Antibody Substitutions at the Surface of RsfS

The binder covers a largely hydrophobic surface of the bacterial ribosomal silencing factor RsfS. The patch spans a phenylalanine-rich loop, strands that mix nonpolar and charged side chains, and a helical stretch with several aromatic rings. The binder is an antibody Fv, made of a heavy and a light variable domain.

Target sequence: MTQIHDPVRLTPQELARLAAETAADAMATDIQVLDLTRFTPFFDLFVVCTADNTRQLRALVTHLSEALDEAGATQLRVEGEPETGWVILDYGSVVIHLFTPDQRSYYRLEEHWASAPRVLVIQ

Starting design: VH: QVQLVQSGAEVKKPGSSVKVSCKASGYTFSLYAISWVRQAPGQGLEWIGGIWPLMGKINYNAKFQGRVTITVDKSTTTAYMELSSLRSEDTAVYFCARMDFLFSNRGMDVWGQGTTVTVSS VL: DIQMTQSPSSLSASVGDRVTITCKASQSIYEVLAWYQQKPGKAPKFLIYAADKRASGVPDRFSGSGSGTDFTLTISSLQPEDFATYFCQQLSSLPLTFGQGTKLEIK

Folding the sequences together gives this model.
């Protein structure tokens, strides 16, 4: 992440908000935006969402990717498959984690994230 | 039970390359970063770079830019560090270490045993 | 790059002594500092994280303190197994950097 004179683009905060709101519109639940800037130099924000099942997770991946592309965000990579219940959409400083409920609970990543400020929460 | 086990000692000639492996076990490999740190004889610790296996995100210390490549093989839960264009000052013990990918403030909590790399003509 | 400067470079102490090692960062690293213990021929051992929190299995005699730029590792009653080299490390900014080390020797 450069600190000087980026081209005119969505800020990380704007990107994370758009992702969270797009996910909510696509019926994702338990949406949280986590501020990691005081915890690690590797990322700025995580967006964490739950889709009810792997089919909805697949649809959510498509909807988010399309909406963020249209807004001018560059998707660096997609990791994981919807069938596994955990997909990551990597936008560099913002990383979007999409879970089915069982996988969100199984990995217990919320425990790792308990100390990070939640800058946006959508139920 | 969490372990990082590294490949054995290497003796190399100047100008060649070395590739050190770091096999992880006892934890979910993709959820933790692997860093590489070296220690020259009688000297302190120097961070080379690191990788988060889940995303393949890599960061290098600029001092090693252009000479180091860090990779992972998720199917074998093994990280690799390759250093090219070796010089005598690259003689060191090379360590891999695990760290929490979200909370770097938790440090490098598990270390490999180290791999001695000796560069001599 | 954030430089980490430890003091002293070495010290001699007796079993039972209270010892203090300091670490200074060239700019604020908040509380994002770890301490490690290293014995000859061995990998570093994780001691303290987040400036003041003991890693699992670390005895109560080890404590850390500080924030911003000034940090301290204290061993309240030195034991024979504590003679080692101690390193601090900042993890607030890339590249990750270590102090030069403090060698603690038996008097």

All structures and outcomes here come from computation, not from experiment. Numbering runs sequentially along each chain and follows no antibody scheme. Binder residues are marked heavy or light, and all others belong to the target. Each variant is built on the best design so far, called the template, and compared with it. The starting design is the first template.

1. Q: Is predicted binding preserved, improved or reduced following light Y30E? A: Reduced. In the template, light Tyr30 of CDR-L1 rests against target Arg38. Glutamate could in principle pair with that arginine, but the variant has no reliable modelled pose to show such a bond. A broad aromatic ring may simply be the better partner here. The tyrosine stays.

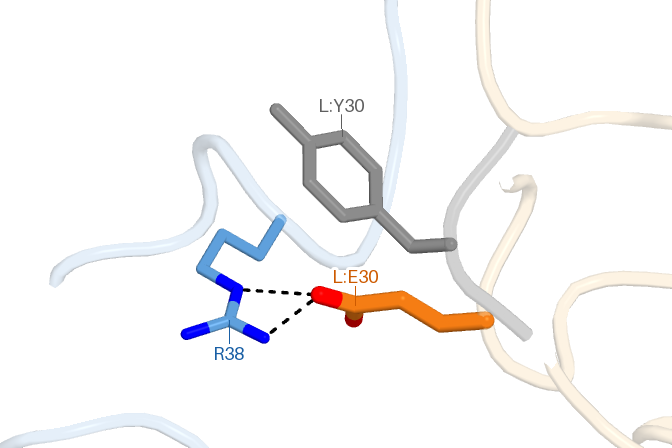
Light Y30E beside target Arg38, with the old side chain gray, the new one orange and the target blue. These views use one predicted model apiece and draw its polar contacts as dashes; only those that persist from model to model count as bonds in the text.

2. Q: Would the heavy S104I variant be preferred over the template for engaging the target? A: No, the template is predicted to bind better. Heavy Ser104 in CDR-H3 makes a main-chain hydrogen bond with target Phe39, and it both touches and hydrogen-bonds to Thr40. The isoleucine's placement is uncertain, but a branched side chain with no hydroxyl plausibly fits poorly so close to the target loop.

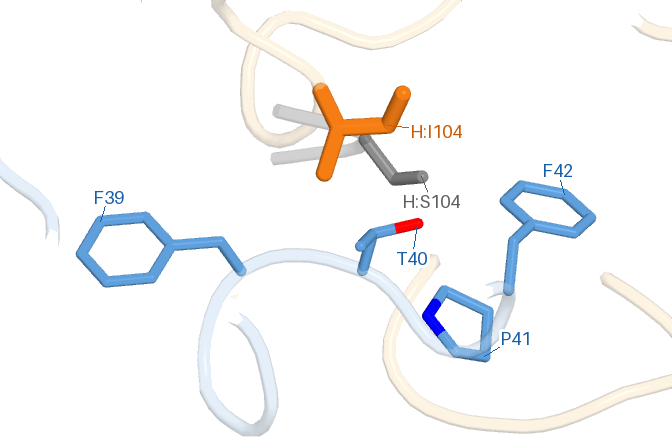
Heavy S104I overlaid on the template's pose, with target Phe39, Thr40, Pro41 and Phe42.

3. Q: Rank heavy L102D against the template: which binds more strongly? A: The template, by prediction. Heavy Leu102 in CDR-H3 lies against target Phe46 and Trp113. The variant cannot be placed with confidence. The likely cost is that aspartate offers these rings less nonpolar surface and brings a charge that is expensive to take out of water.

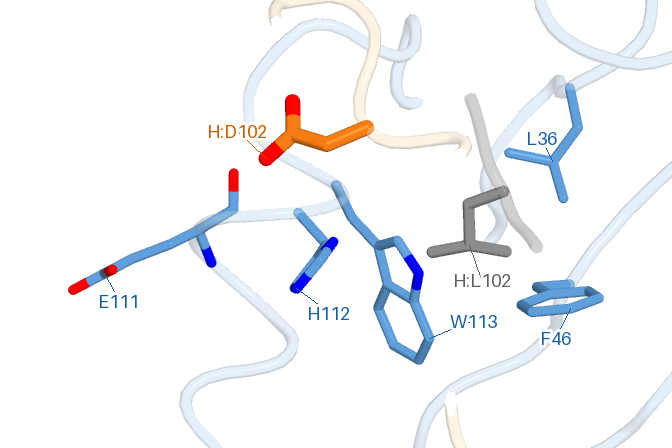
Heavy L102D overlaid on the template's pose, near target Phe46, His112 and Trp113.

4. Q: Does heavy S104Y leave binding unchanged? A: No, predicted binding falls sharply. The substitution again removes the serine that bonds to target Phe39 and Thr40, and no dependable pose emerges. Tyrosine keeps a hydroxyl but carries it at the far end of a large ring. Together with the isoleucine result, this suggests that room is limited here.

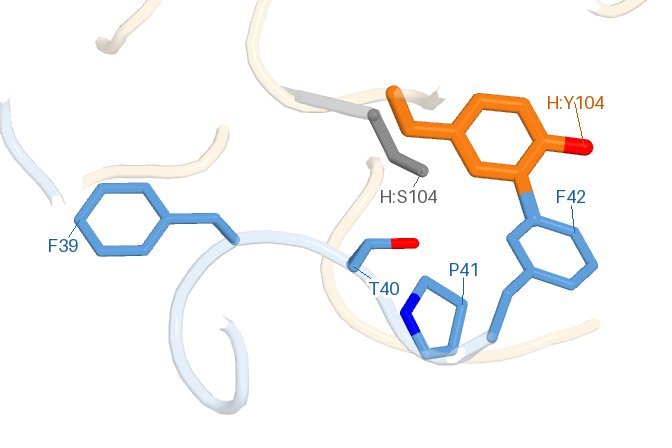
Heavy S104Y with the target loop from Phe39 to Phe42.

5. Q: Does heavy K57E compromise binding? A: Yes, predicted binding is severely compromised. Heavy Lys57 in CDR-H2 lies along target Phe43, while the glutamate's contacts are unresolved. The substitution shortens the side chain and reverses its charge. Because this part of the target also holds Asp90, repulsion between the two acids is a reasonable inference.

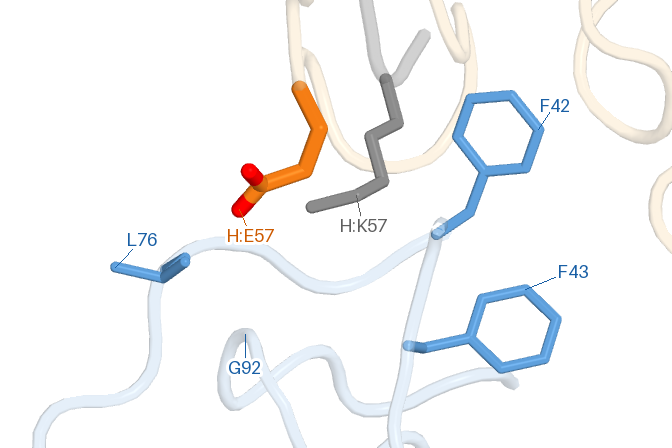
Heavy K57E with target Phe42, Phe43, Leu76 and Gly92.

6. Q: Is binding preserved, improved or reduced following heavy L54H with heavy S104F? A: Reduced, in the prediction. Heavy Leu54 in CDR-H2 sits on target Trp86 and Ile88, and heavy Ser104 holds the loop at Phe39 and Thr40. Neither new side chain has a trustworthy position. Histidine may be too polar for the first site and phenylalanine too bulky for the second, but their effects cannot be separated.

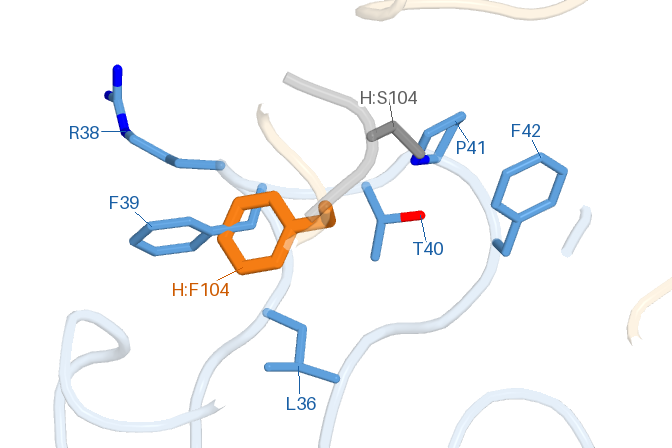
Heavy S104F overlaid on the template's pose, with the target loop from Arg38 to Phe42.

7. Q: Would a variant with heavy L31V and heavy K57W be preferred over the template? A: No, the template is expected to bind better. Heavy Leu31 in CDR-H1 reaches target Trp86 and Leu109, and heavy Lys57 meets Phe43. Valine shortens the first side chain, while tryptophan replaces a flexible positive charge with a rigid ring system. Either could be responsible, and the modelled complex is too uncertain to say which.

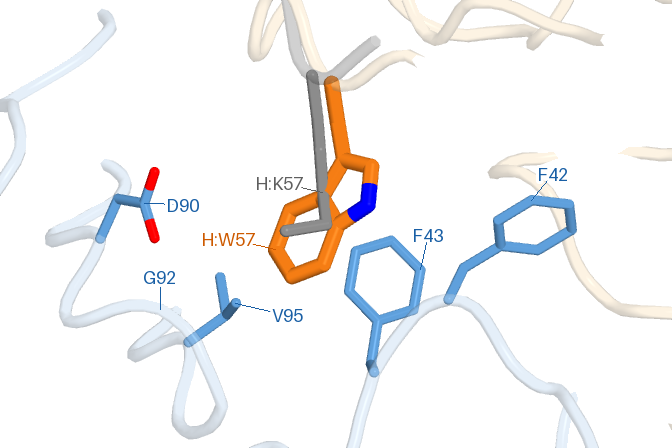
Heavy K57W with target Phe42, Phe43, Asp90, Gly92 and Val95.

8. Q: Rank heavy L31M against the template: which binds more strongly? A: The template has the stronger computed binding. Methionine is nonpolar, like the leucine that contacts target Trp86 and Leu109, yet the variant yields no clear pose. Leucine's branched shape may fit better than a longer, more flexible chain. The starting design remains the template.

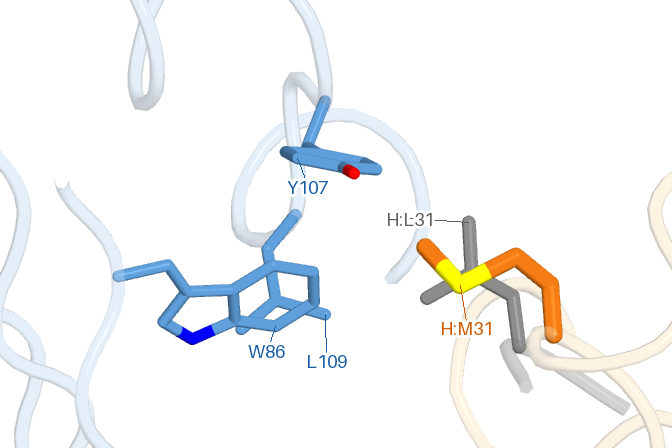
Heavy L31M with target Trp86, Tyr107 and Leu109.

9. Q: Do heavy M55L and heavy K57R together leave binding unchanged? A: No, predicted binding rises greatly. Heavy Arg57 keeps the lysine's contact with target Phe43 and adds a salt bridge to Asp90, contact with Gly92, and hydrogen bonds to the backbones of Phe42 and Gly92. Heavy Leu55, also in CDR-H2, retains the methionine's contacts with Phe43 and Ile88 and its backbone hydrogen bond to Arg77, but gives up Asp90 and Val95. Elsewhere, heavy Trp52 moves from Phe43 to Phe42, heavy Phe101 gains His112, and heavy Leu102 gains Tyr107. Arginine's ability to donate several hydrogen bonds at once may explain the gain, although this variant does not isolate it. Both substitutions enter the template.

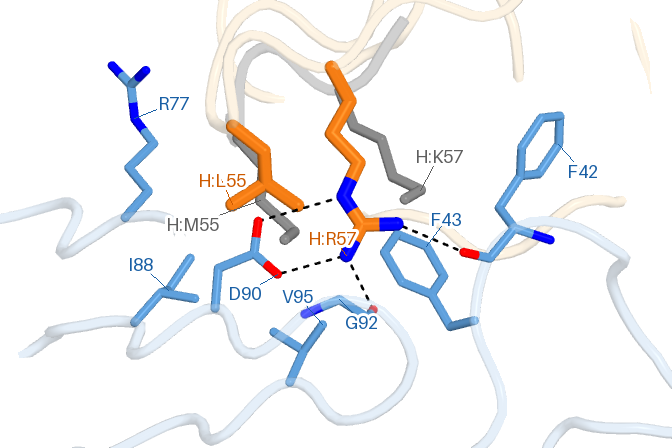
Heavy M55L and K57R with target Phe42, Phe43, Arg77, Ile88, Asp90 and Gly92.

10. Q: Does heavy W52L compromise binding? A: It does not; it strengthens predicted binding. Heavy Leu52 in CDR-H2 touches target Phe42 as the tryptophan does, so the differences lie elsewhere. Heavy Met99 gains Phe42, heavy Phe103 gains His112, and heavy Phe101 trades His112 for Phe43, while heavy Leu54 loses Trp86 and heavy Leu55 loses Ile88. The smaller side chain may let CDR-H3 settle against the target's phenylalanines. The substitution is carried forward.

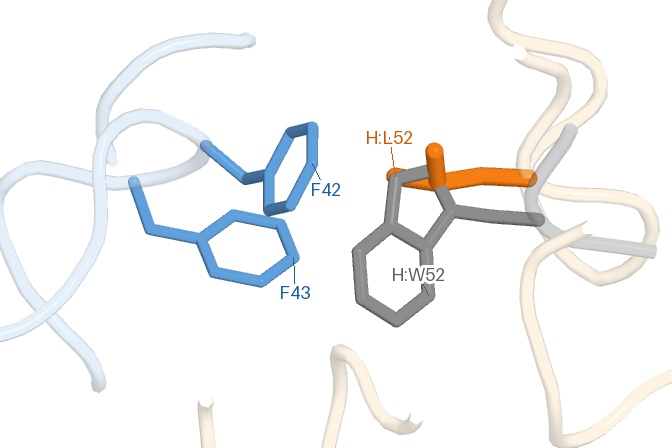
Heavy W52L with target Phe42 and Phe43.

11. Q: Is binding preserved, improved or reduced following heavy F103M with light V32M? A: It is predicted to be greatly reduced. Heavy Phe103 in CDR-H3 nestles among target Tyr107, Leu109 and His112, whereas methionine there contacts Phe39 instead. In CDR-L1, light Met32 extends the valine's contact with Phe39 to Arg38 and Thr40. Heavy Leu102 also gains Phe46, and heavy Leu54 loses Glu79. Losing the ring against the helical stretch probably outweighs the additions, but neither substitution is tested alone. Neither is kept.

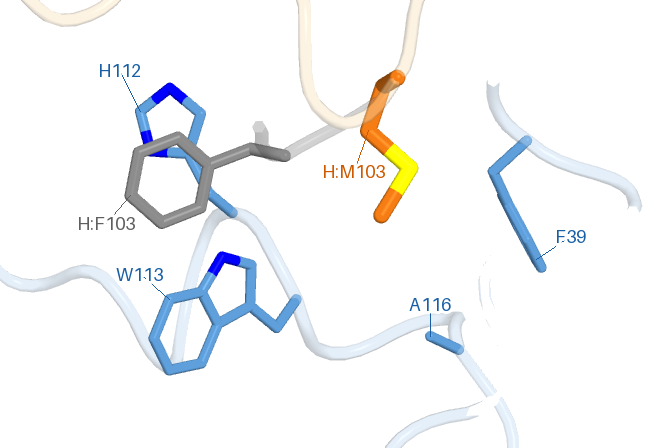
Heavy F103M, with the template laid onto the variant's pose, near target Phe39, His112 and Trp113.

12. Q: Would heavy R57L be preferred over the template? A: No, the template is predicted to bind far better. Leucine still touches target Phe43, but the salt bridge to Asp90, the contact with Gly92 and both hydrogen bonds to the target backbone disappear. As the only substitution, it gives good reason to think that the arginine's polar head matters and that nonpolar contact alone is not enough.

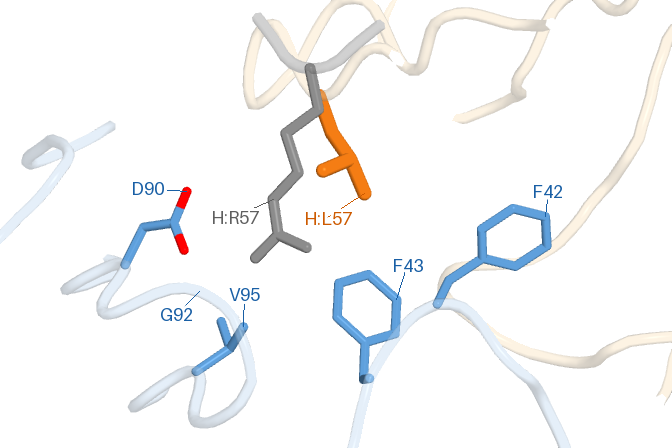
Heavy R57L with target Phe42, Phe43, Asp90 and Gly92.

13. Q: Rank heavy L54A with light L91V against the template: which binds more strongly? A: The template, by a wide predicted margin. Heavy Ala54 keeps the backbone hydrogen bond to target Arg77 but loses the leucine's contacts with Glu79 and Ile88. A salt bridge gained between heavy Lys74, in the framework, and Glu79 does not make up the difference. In CDR-L3, light residue 91 only grazes Thr40 and Pro41 as either leucine or valine. The contacts point toward the alanine, though the light substitution may contribute.

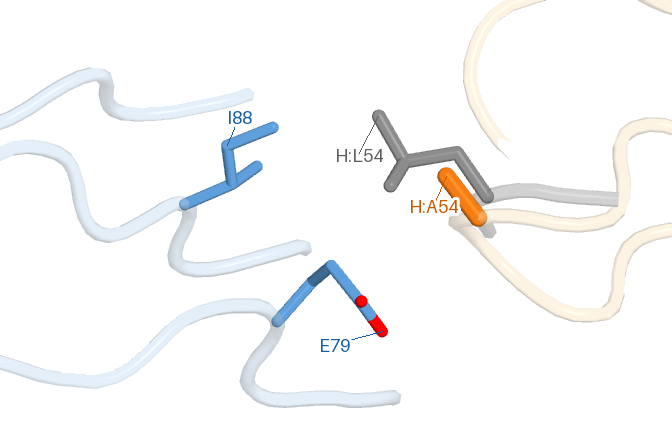
Heavy L54A with target Glu79 and Ile88.

14. Q: Does heavy P53I leave binding unchanged? A: No, computed binding goes up. Neither proline nor isoleucine at this CDR-H2 position makes a lasting contact with the target, so contacts do not explain the result. Removing proline's backbone constraint may help the loop position its other residues. The substitution joins the template.

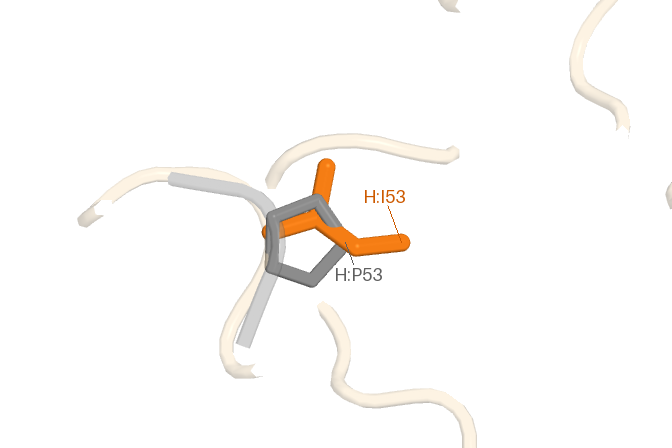
Heavy P53I, with no target residue near enough to be drawn.

The best design overall carries heavy W52L, P53I, M55L and K57R, with the light chain unchanged. It is predicted to bind far better than the starting design, and its interface is modelled with confidence.

Final design: VH: QVQLVQSGAEVKKPGSSVKVSCKASGYTFSLYAISWVRQAPGQGLEWIGGILILLGRINYNAKFQGRVTITVDKSTTTAYMELSSLRSEDTAVYFCARMDFLFSNRGMDVWGQGTTVTVSS VL: DIQMTQSPSSLSASVGDRVTITCKASQSIYEVLAWYQQKPGKAPKFLIYAADKRASGVPDRFSGSGSGTDFTLTISSLQPEDFATYFCQQLSSLPLTFGQGTKLEIK

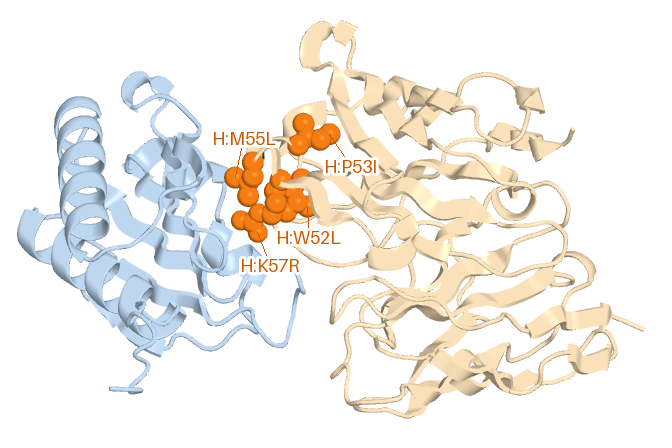
The final complex, with the target pale blue, the binder pale orange and side chains that differ from the start as orange spheres.

Against RsfS, the predictions favor a mostly nonpolar interface with a charged anchor: heavy Arg57, which engages target Asp90 and the backbones of Phe42 and Gly92. Beside it they favor leucines at heavy 52, 54 and 55, which together cover Phe42, Phe43 and Glu79, although heavy Leu55 is never tested alone. Isoleucine is preferred to proline at heavy 53.

Elsewhere, they favor keeping heavy Leu31 and Leu102, both against target Trp86 in the final model, heavy Phe103 against the helical stretch, and light Tyr30 against Arg38. Heavy Met99, heavy Phe101 and light Leu94 add nonpolar contact with Phe42 but are not varied. Serine remains preferred at heavy 104, even though heavy Asn105 holds Phe39 and Thr40 in the final model.

The predictions disfavor acidic residues at light 30, heavy 57 and heavy 102, bulk at heavy 104, methionine at heavy 31, and a purely nonpolar side chain at heavy 57. On the weaker evidence of paired substitutions, they also argue against trimming heavy Leu54 or removing the ring of heavy Phe103.